Changes to a nanobody against a Shimia SnoaL-like domain protein

The target, a SnoaL-like domain protein from Shimia: MLSSMTAFFAAWSETDAAKRADALESTMAETFSYCDPNAAESIGDLETLNSYIGLFIQYAPGATAAVVNCSATQGHHRVTVAFRMADGSEKLGQYFVELDAEGRVTRMVGFAGLGEPE

The starting nanobody, numbered sequentially along the chain: QVQLQESGGGLVQAGDSLRLSCAASGRISVMFNMGWFRQAPGKEREFVAASGSGTYYADSVKGRFTISRNNAKNTVYLQMNSLKPEDTAVYYCVAFFVPPFFPSFTEARAAYWGQGTQVTVSS

The two are predicted to dock like this:
Amino acid sequence: MLSSMTAFFAAWSETDAAKRADALESTMAETFSYCDPNAAESIGDLETLNSYIGLFIQYAPGATAAVVNCSATQGHHRVTVAFRMADGSEKLGQYFVELDAEGRVTRMVGFAGLGEPE
Amino acid sequence: QVQLQESGGGLVQAGDSLRLSCAASGRISVMFNMGWFRQAPGKEREFVAASGSGTYYADSVKGRFTISRNNAKNTVYLQMNSLKPEDTAVYYCVAFFVPPFFPSFTEARAAYWGQGTQVTVSS
């Protein structure tokens, strides 16, 4: 739910890889899939996900990712996230999120921007 | 550790085509966008193309260059058609990390570089 998404995106600024792994393990379902527009492929295991987030921390030092809005339709979640760089620049995106019965993430699909009409 | 090895450069005439290849070693396929920068004599390096969850091109090469990727072989290709003398440059294979929602391909985000391969287009 919202707490799992808060925990997930807090991991994007956790520089200690072991602590980040523990946080992801408690947040993600045993079987899950993660993708966003800039990952090369879908990510379906904790080791790869932890490494991917570690690269964000390495190549965007001081940046954060934070949930800024959340809505749901019949248990399907749209989570709006702000990625903020240390220089103050910000990009918004939205994740489609599926959860299991225990509230752990089974699927996350990230979309850049807010889907503005042309 | 990731190592990038380019091949396929050479001397061609204007209007010709050339295909560059870049083989990567190590764990690159899911964590990086692979692509190409080039540096013409006396110029700064410039982005050419990248392949990840989508494909991205510099305006100067759109419609002429096509990037493709074979994840099973950890290899990216740059098909360069309708080559012009202005395309003369050293072409570098690059592995980028691009943060979510920031599709910007700058040198600051280039984690690994190949040694470069020379492309020369004579008029």
């Amino acid at each position: 739910m919202l707490s799992s998404m808060t925990a997930f995106f807090a991991a994007w600024s956790e520089t200690d890889a072991a602590k980040r792994a523990d946080a992801l393990e408690s947040t993600m379902a045993e079987t899950f899939s993660y993708c966003d527009p800039n990952a090369a492929e879908s990510i379906g295991d904790l080791e790869t996900l932890n490494s991917y987030i570690g690269l964000f921390i390495q190549y965007a030092p001081g940046a954060t990712a934070a949930v800024v809005n959340c809505s749901a339709t019949q248990g399907h979640h749209r989570v709006t996230v702000a990625f903020r760089m240390a220089d103050g620049s910000e990009k918004l995106g939205q994740y489609f999120v599926e959860l299991d019965a225990e509230g752990r993430v089974t699927r996350m699909v990230g979309f850049a921007g807010l889907g503005e009409p042309e | 550790q990731v190592q990038l090895q380019e091949s396929g450069g050479g001397l061609v005439q204007a209007g010709d085509s050339l295909r560059l290849s870049c083989a990567a070693s190590g764990r690159i396929s899911v964590m990086f966008n692979m692509g190409w920068f080039r540096q013409a004599p006396g110029k700064e390096r410039e982005f050419v193309a990248a392949s990840g969850s989508g494909t991205y091109y510099a305006d100067s090469v759109k419609g002429r260059f096509t990037i493709s990727r074979n994840n099973a072989k950890n290899t990216v290709y740059l098909q360069m058609n309708s080559l012009k003398p202005e395309d003369t440059a050293v072409y570098y294979c690059v592995a980028f990390f691009v943060p979510p929602f920031f599709p910007s391909f700058t040198e600051a985000r280039a984690a690994y570089w190949g040694q470069g391969t020379q492309v020369t287009v004579s008029s």

All structures and binding outcomes here are computed predictions, not measurements.

1. The first candidate makes two changes in the binder's CDR3, P100G and F102S. P100 sits against target W12, D36, F56 and F83, while F102 lies on target F83, M85, E90 and K91. Computed binding goes down, and the starting design remains the incumbent. The complex cannot be modelled with confidence, so there are no new contacts to read. Removing two rings probably costs both nonpolar surface and loop stiffness, though the two changes cannot be weighed separately.

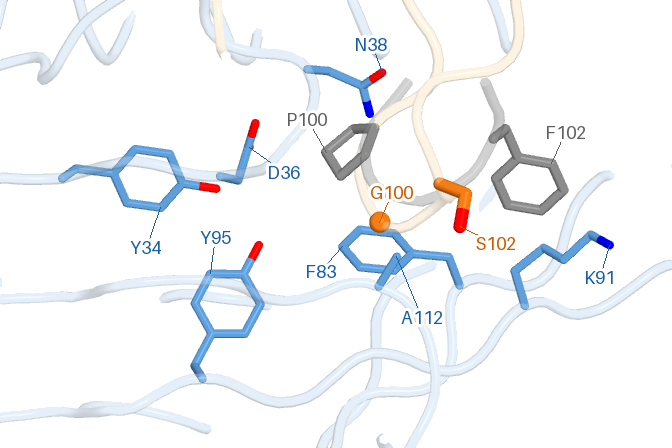
P100G and F102S near target D36, F83 and K91, with old side chains in gray, new ones in orange and target residues in blue. Throughout, dashed lines are the polar contacts of just the one model drawn; the description keeps to bonds found in a majority of the models.

2. F97Y adds a hydroxyl to a CDR3 ring that rests on the target's helical residues Y52, L55, F56 and Y59. The candidate ranks about level with the incumbent, which stays. The tyrosine keeps target L55, F56 and Y59 but no longer packs against Y52. This patch seems to accept either aromatic ring, with nothing to gain from the hydroxyl.

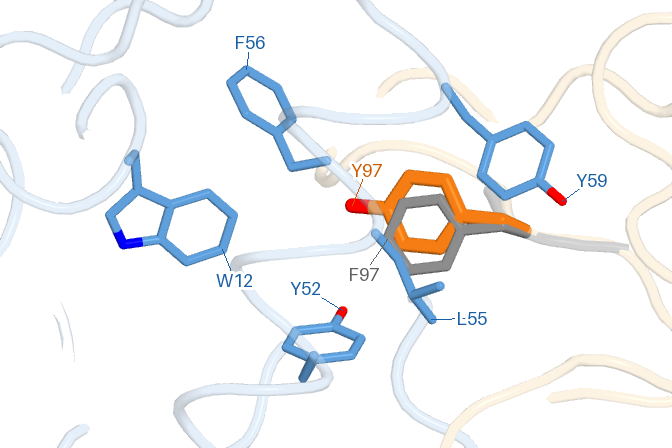
F97Y beside target Y52, L55, F56 and Y59.

3. F32H, N33R and F101A come together. In CDR1, F32 touches target L55 and N33 hydrogen-bonds to the backbone of target N38. In CDR3, F101 is surrounded by target P37, F83, L92, G93, Y95, F111 and A112. The predicted loss is large, and no reliable binding geometry emerges. Emptying the space that F101 fills is a plausible cause, but the CDR1 changes may contribute too.

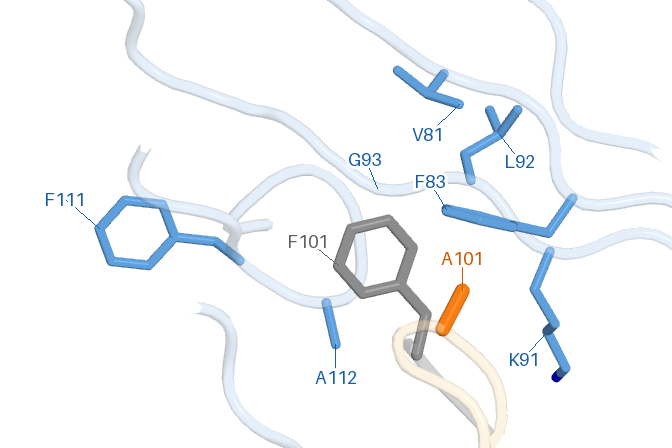
F101A among target F83, L92, G93, F111 and A112.

4. P100E alone replaces the proline lodged against target W12, D36, F56 and F83. The calculation strongly disfavors it and leaves the binder's placement uncertain. A carboxylate here would presumably have to shed water among aromatic rings while facing the like charge of target D36. The loop also loses the backbone restraint of proline.

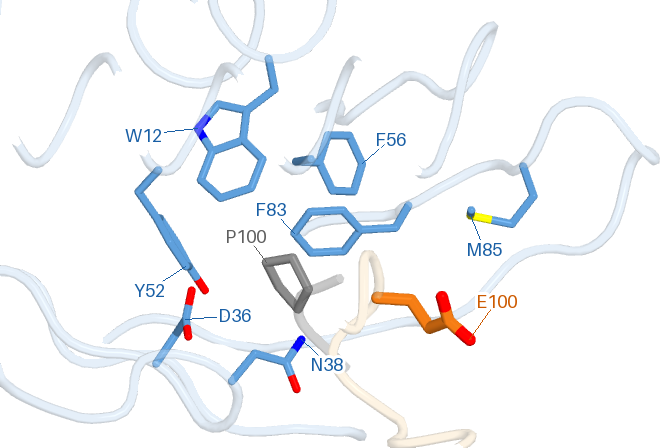
P100E with target W12, D36, F56 and F83.

5. Next are S53G in CDR2 and A111V in CDR3. S53 touches target P37 and hydrogen-bonds to its backbone, and A111 contacts target Y59. This candidate ranks higher and becomes the incumbent. G53 now makes backbone-to-backbone hydrogen bonds with target P37 and A39, while V111 stays on target Y59. Losing the serine side chain may let the two backbones approach, and valine may cover the tyrosine better. Either could account for the gain.

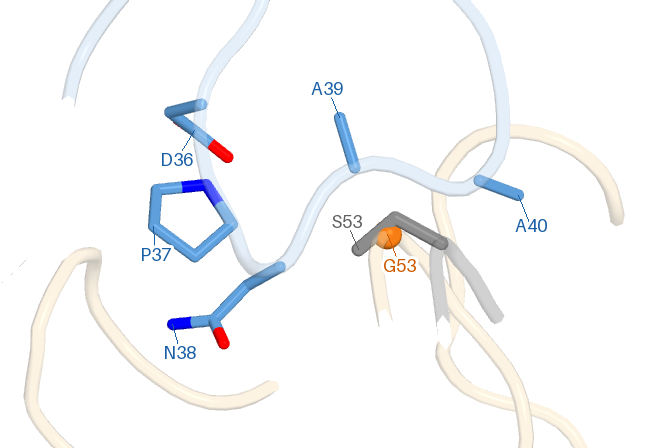
S53G alongside the target loop from D36 to A40.

6. G52F puts a ring on a CDR2 glycine that only grazes target residues P37 to A40, and P100S replaces the proline contacting target W12, D36, F56 and F83. The pair is predicted to weaken binding. F52 reaches target P37 and N38, but S100 leaves the aromatic cluster for target K91. The backbone bonds of binder G53 disappear, as does the contact of binder V30 with target E41. New contacts elsewhere in CDR3 apparently fail to make up for disturbing both sites.

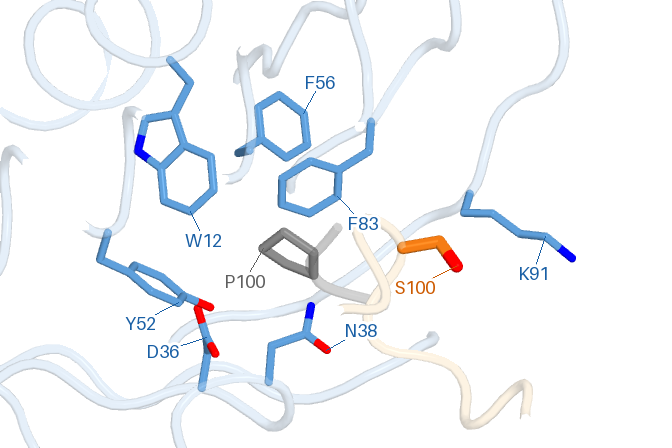
P100S with target W12, D36, F56, F83 and K91.

7. F102R swaps a CDR3 ring for a positive charge where it lies across target F83, M85, S89, E90 and K91. Computed binding drops sharply, with no dependable structure to inspect. Target E90 might look like a partner for arginine, but K91 is also close. The surface probably serves mainly as a nonpolar bed for the ring.

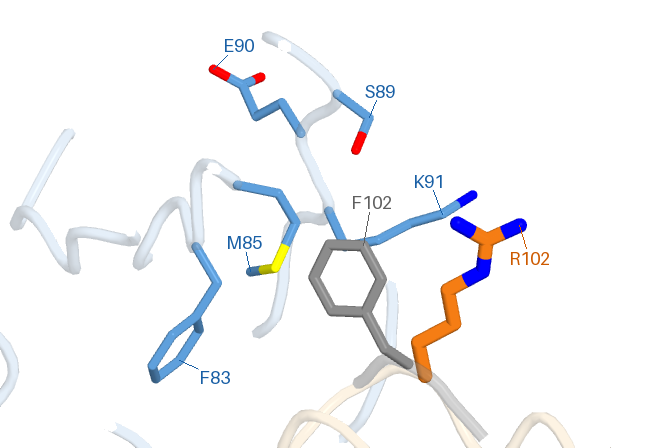
F102R against target F83, M85, S89, E90 and K91.

8. P103D changes the next CDR3 residue, a proline with no consistent contact with the target. The result is a large predicted gain, and this is the new incumbent. D103 makes no lasting contact either, but the interface adjusts. Binder F101 adds target G110, the backbone of binder F102 bonds to target N38, and binder N33 shifts its bond from that residue's backbone to its side chain. Binder N71 loses its bond to target E41. The effect looks indirect, perhaps because removing this proline lets the loop settle better.

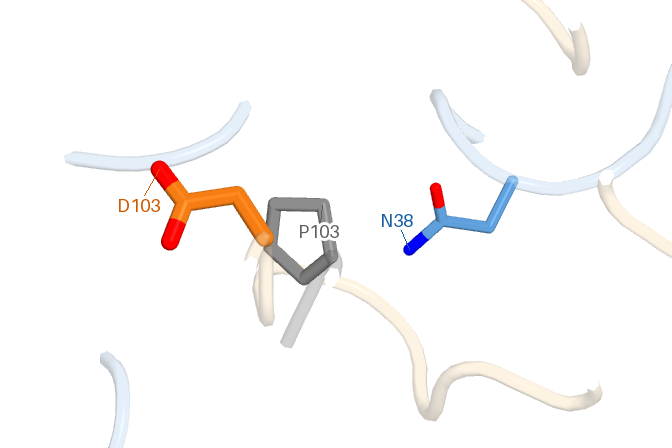
P103D shown with target N38.

9. Y56W enlarges a CDR2 residue that only brushes target N38. It comes with P99D, at a CDR3 proline that touches target F56 and M85 and bonds through its backbone to target N38. The candidate ranks far lower. D99 forms a salt bridge with target K91, but binder R109 ends up near that same positive charge, and binder F97 loses target Y52, L55 and F56. The ion pair appears to be poor compensation for the lost packing, although the share due to W56, which skims target P37, is unknown.

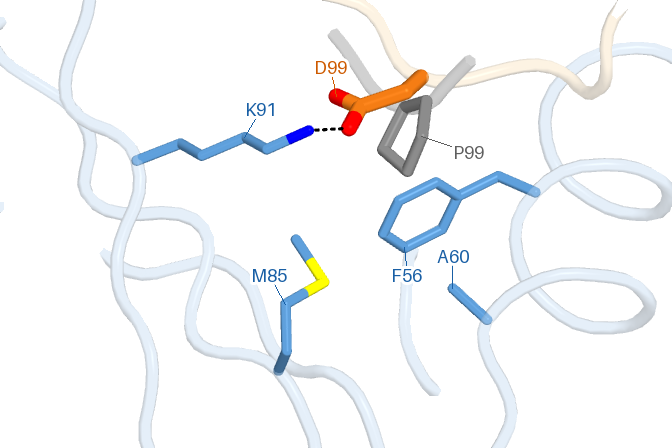
P99D near target F56, A60, M85 and K91.

10. N33R, G53I and F101Y alter all three CDRs. N33 hydrogen-bonds to target N38, G53 pairs with the backbone of target P37 and A39, and F101 occupies the pocket around target F83, Y95 and F111. The calculation disfavors the combination. Y101 keeps the same neighbors, but R33 and I53 merely touch target N38 and P37, respectively, without the hydrogen bonds. Binder G54, R69 and N71 also lose contacts with this target loop, so a loosened grip there is the likeliest explanation.

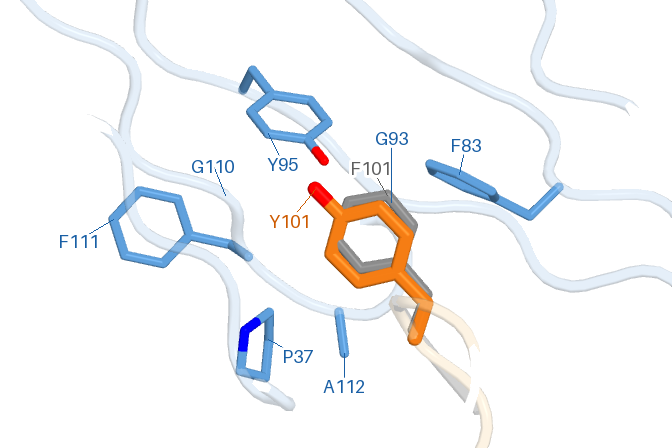
F101Y among target P37, F83, Y95 and F111.

11. This candidate combines G53L, F101Y and F102I. G53 bonds to target P37 and A39, F101 fills the pocket by target Y95, and F102 spans target F83, M85 and S89 to K91. A large predicted loss follows. L53 keeps the backbone bonds and adds packing, and Y101 gains a hydrogen bond to target Y95 while losing G110. I102 retains its backbone bond to target N38 but packs only against M85 and K91, and CDR1 loses contacts with target T48 and L55. Reduced coverage at binder position 102 and a displaced CDR1 may outweigh the additions.

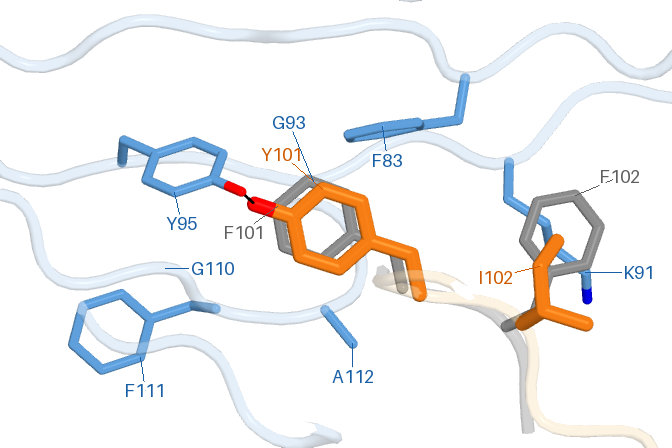
F101Y and F102I with target F83, K91, Y95 and G110.

12. V111P replaces the CDR3 valine that leans on target Y59. Computed binding falls, so the valine stays. Proline still touches target Y59, and the contacts do not explain the result. Its restricted backbone or missing amide hydrogen may suit this end of the loop poorly.

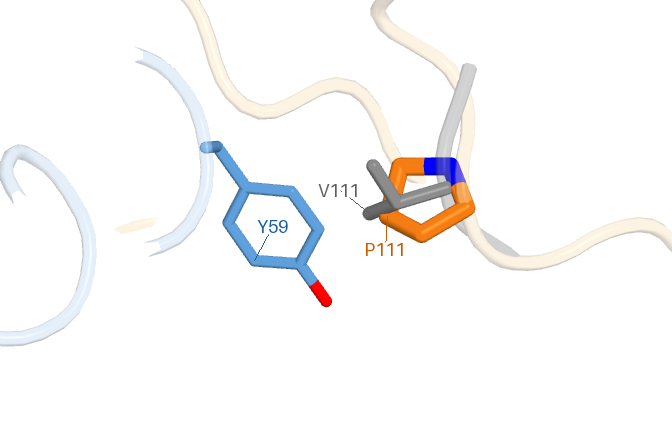
V111P next to target Y59.

13. G53S and G54S give side chains to two CDR2 glycines, and V111A restores the original alanine opposite target Y59. Both glycines bond to the backbone of target P37, and G53 also to that of A39. The candidate ranks lower. S53 touches target P37 without those bonds, S54 has no stable contact, and binder R69 leaves target A40. A111 still meets target Y59. The lost backbone pairing seems the clearest cause, though the smaller alanine could matter.

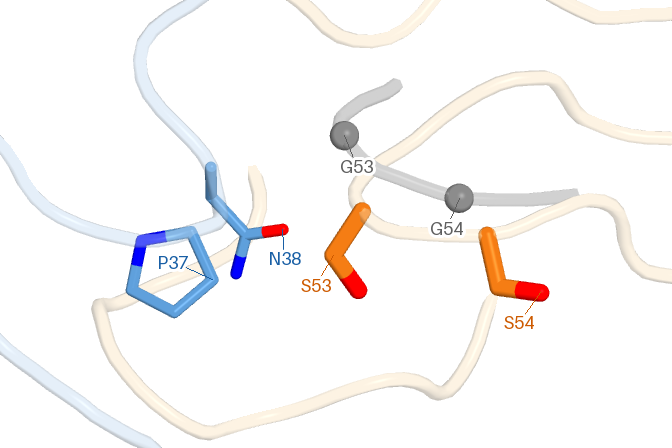
G53S and G54S near target P37 and N38, with the old binder overlaid on the new pose.

14. M31L, G54Q and S104D make one change in each CDR. M31 lies on target T48, S51, Y52 and L55, G54 bonds to the backbone of target P37, and S104 has no persistent partner on the target. Computed binding goes up, and all three changes pass into the incumbent. L31 trades target T48 for I43, Q54 keeps the backbone bond while also packing against target P37, and D104 stays without a steady contact. Better nonpolar fit at binder position 31 or 54 is plausible, but no single change can be credited.

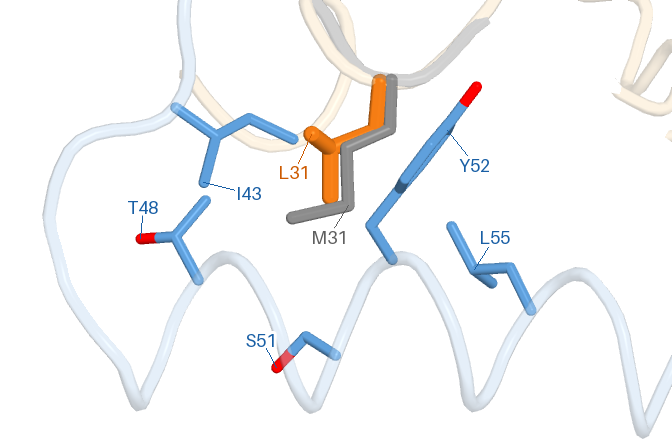
M31L among target I43, T48, S51, Y52 and L55.

15. G53S, Q54G and V111A return three positions to their starting residues. G53 bonds to target P37 and A39, Q54 both bonds to and rests on target P37, and V111 touches target Y59. Binding is predicted to weaken greatly, and the incumbent stands. S53 only packs against target P37, G54 has no regular contact, and A111 remains on target Y59. Binder R27 exchanges a salt bridge with target E41 for a hydrogen bond to S51, while binder Y56 and R69 lose target N38 and A40, respectively. As in candidate 13, serine at 53 accompanies a loss of backbone pairing, which suggests that it fits this arrangement badly.

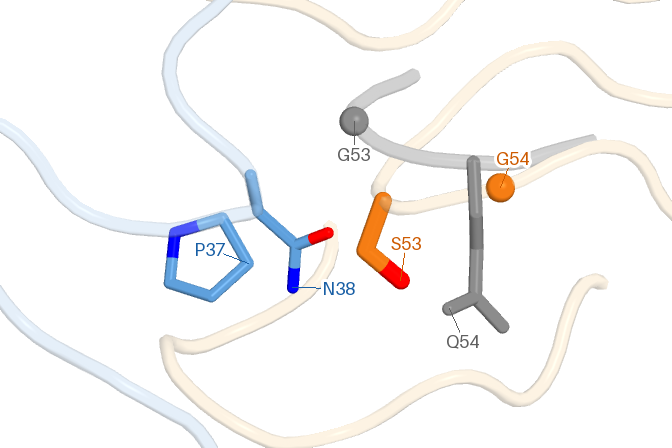
G53S and Q54G beside target P37 and N38, with the old binder superimposed on the new pose.

The best design is candidate 14, which carries M31L, S53G, G54Q, P103D, S104D and A111V. It ranks far higher than the start, and its interface is modelled with confidence.

Its sequence: QVQLQESGGGLVQAGDSLRLSCAASGRISVLFNMGWFRQAPGKEREFVAASGGQTYYADSVKGRFTISRNNAKNTVYLQMNSLKPEDTAVYYCVAFFVPPFFDDFTEARAVYWGQGTQVTVSS

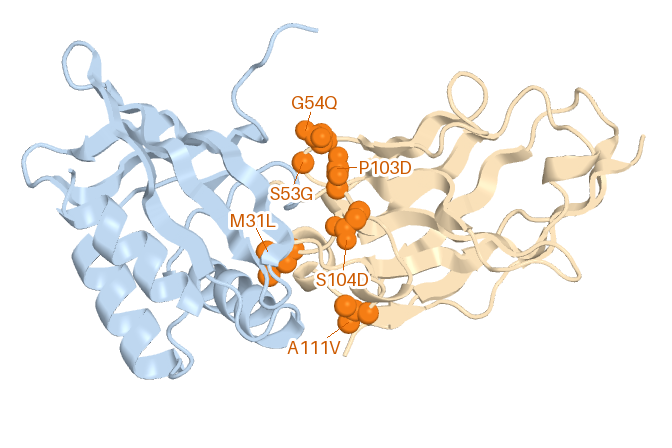
The whole final complex, with the target in pale blue, the binder in pale orange and side chains that differ from the start as orange spheres.

Against this target, the predictions favor a nonpolar CDR3 core. That means an aromatic ring at binder position 97 against the target helix bearing L55, F56 and Y59, prolines at 99 and 100 by target F56, and phenylalanines at 101 and 102 on the strands around target F83. Tyrosine is tolerated at 97. At 101 it keeps most or all of the contacts, but appears only in combinations that rank lower. At the margins, the favored design has leucine at 31 against target I43 and L55, and valine at 111 against target Y59.

The predictions also favor close hydrogen bonding to the target loop from P37 to A40, through the backbones of binder residues 30, 53 and 54 and through the bonds that binder N33 and the CDR3 backbone make to target N38. Glycine is the best-supported choice at 53, whereas 54 has room for glutamine.

The changes to avoid are charges at 99, 100 or 102, small replacements for the core rings, and proline at 111, bearing in mind that several of these appear only alongside other changes. Position matters more than charge alone: glutamate at 100, within the aromatic cluster, brings a large predicted loss, while aspartate in place of proline at 103, just outside the contact surface, brings a large predicted gain.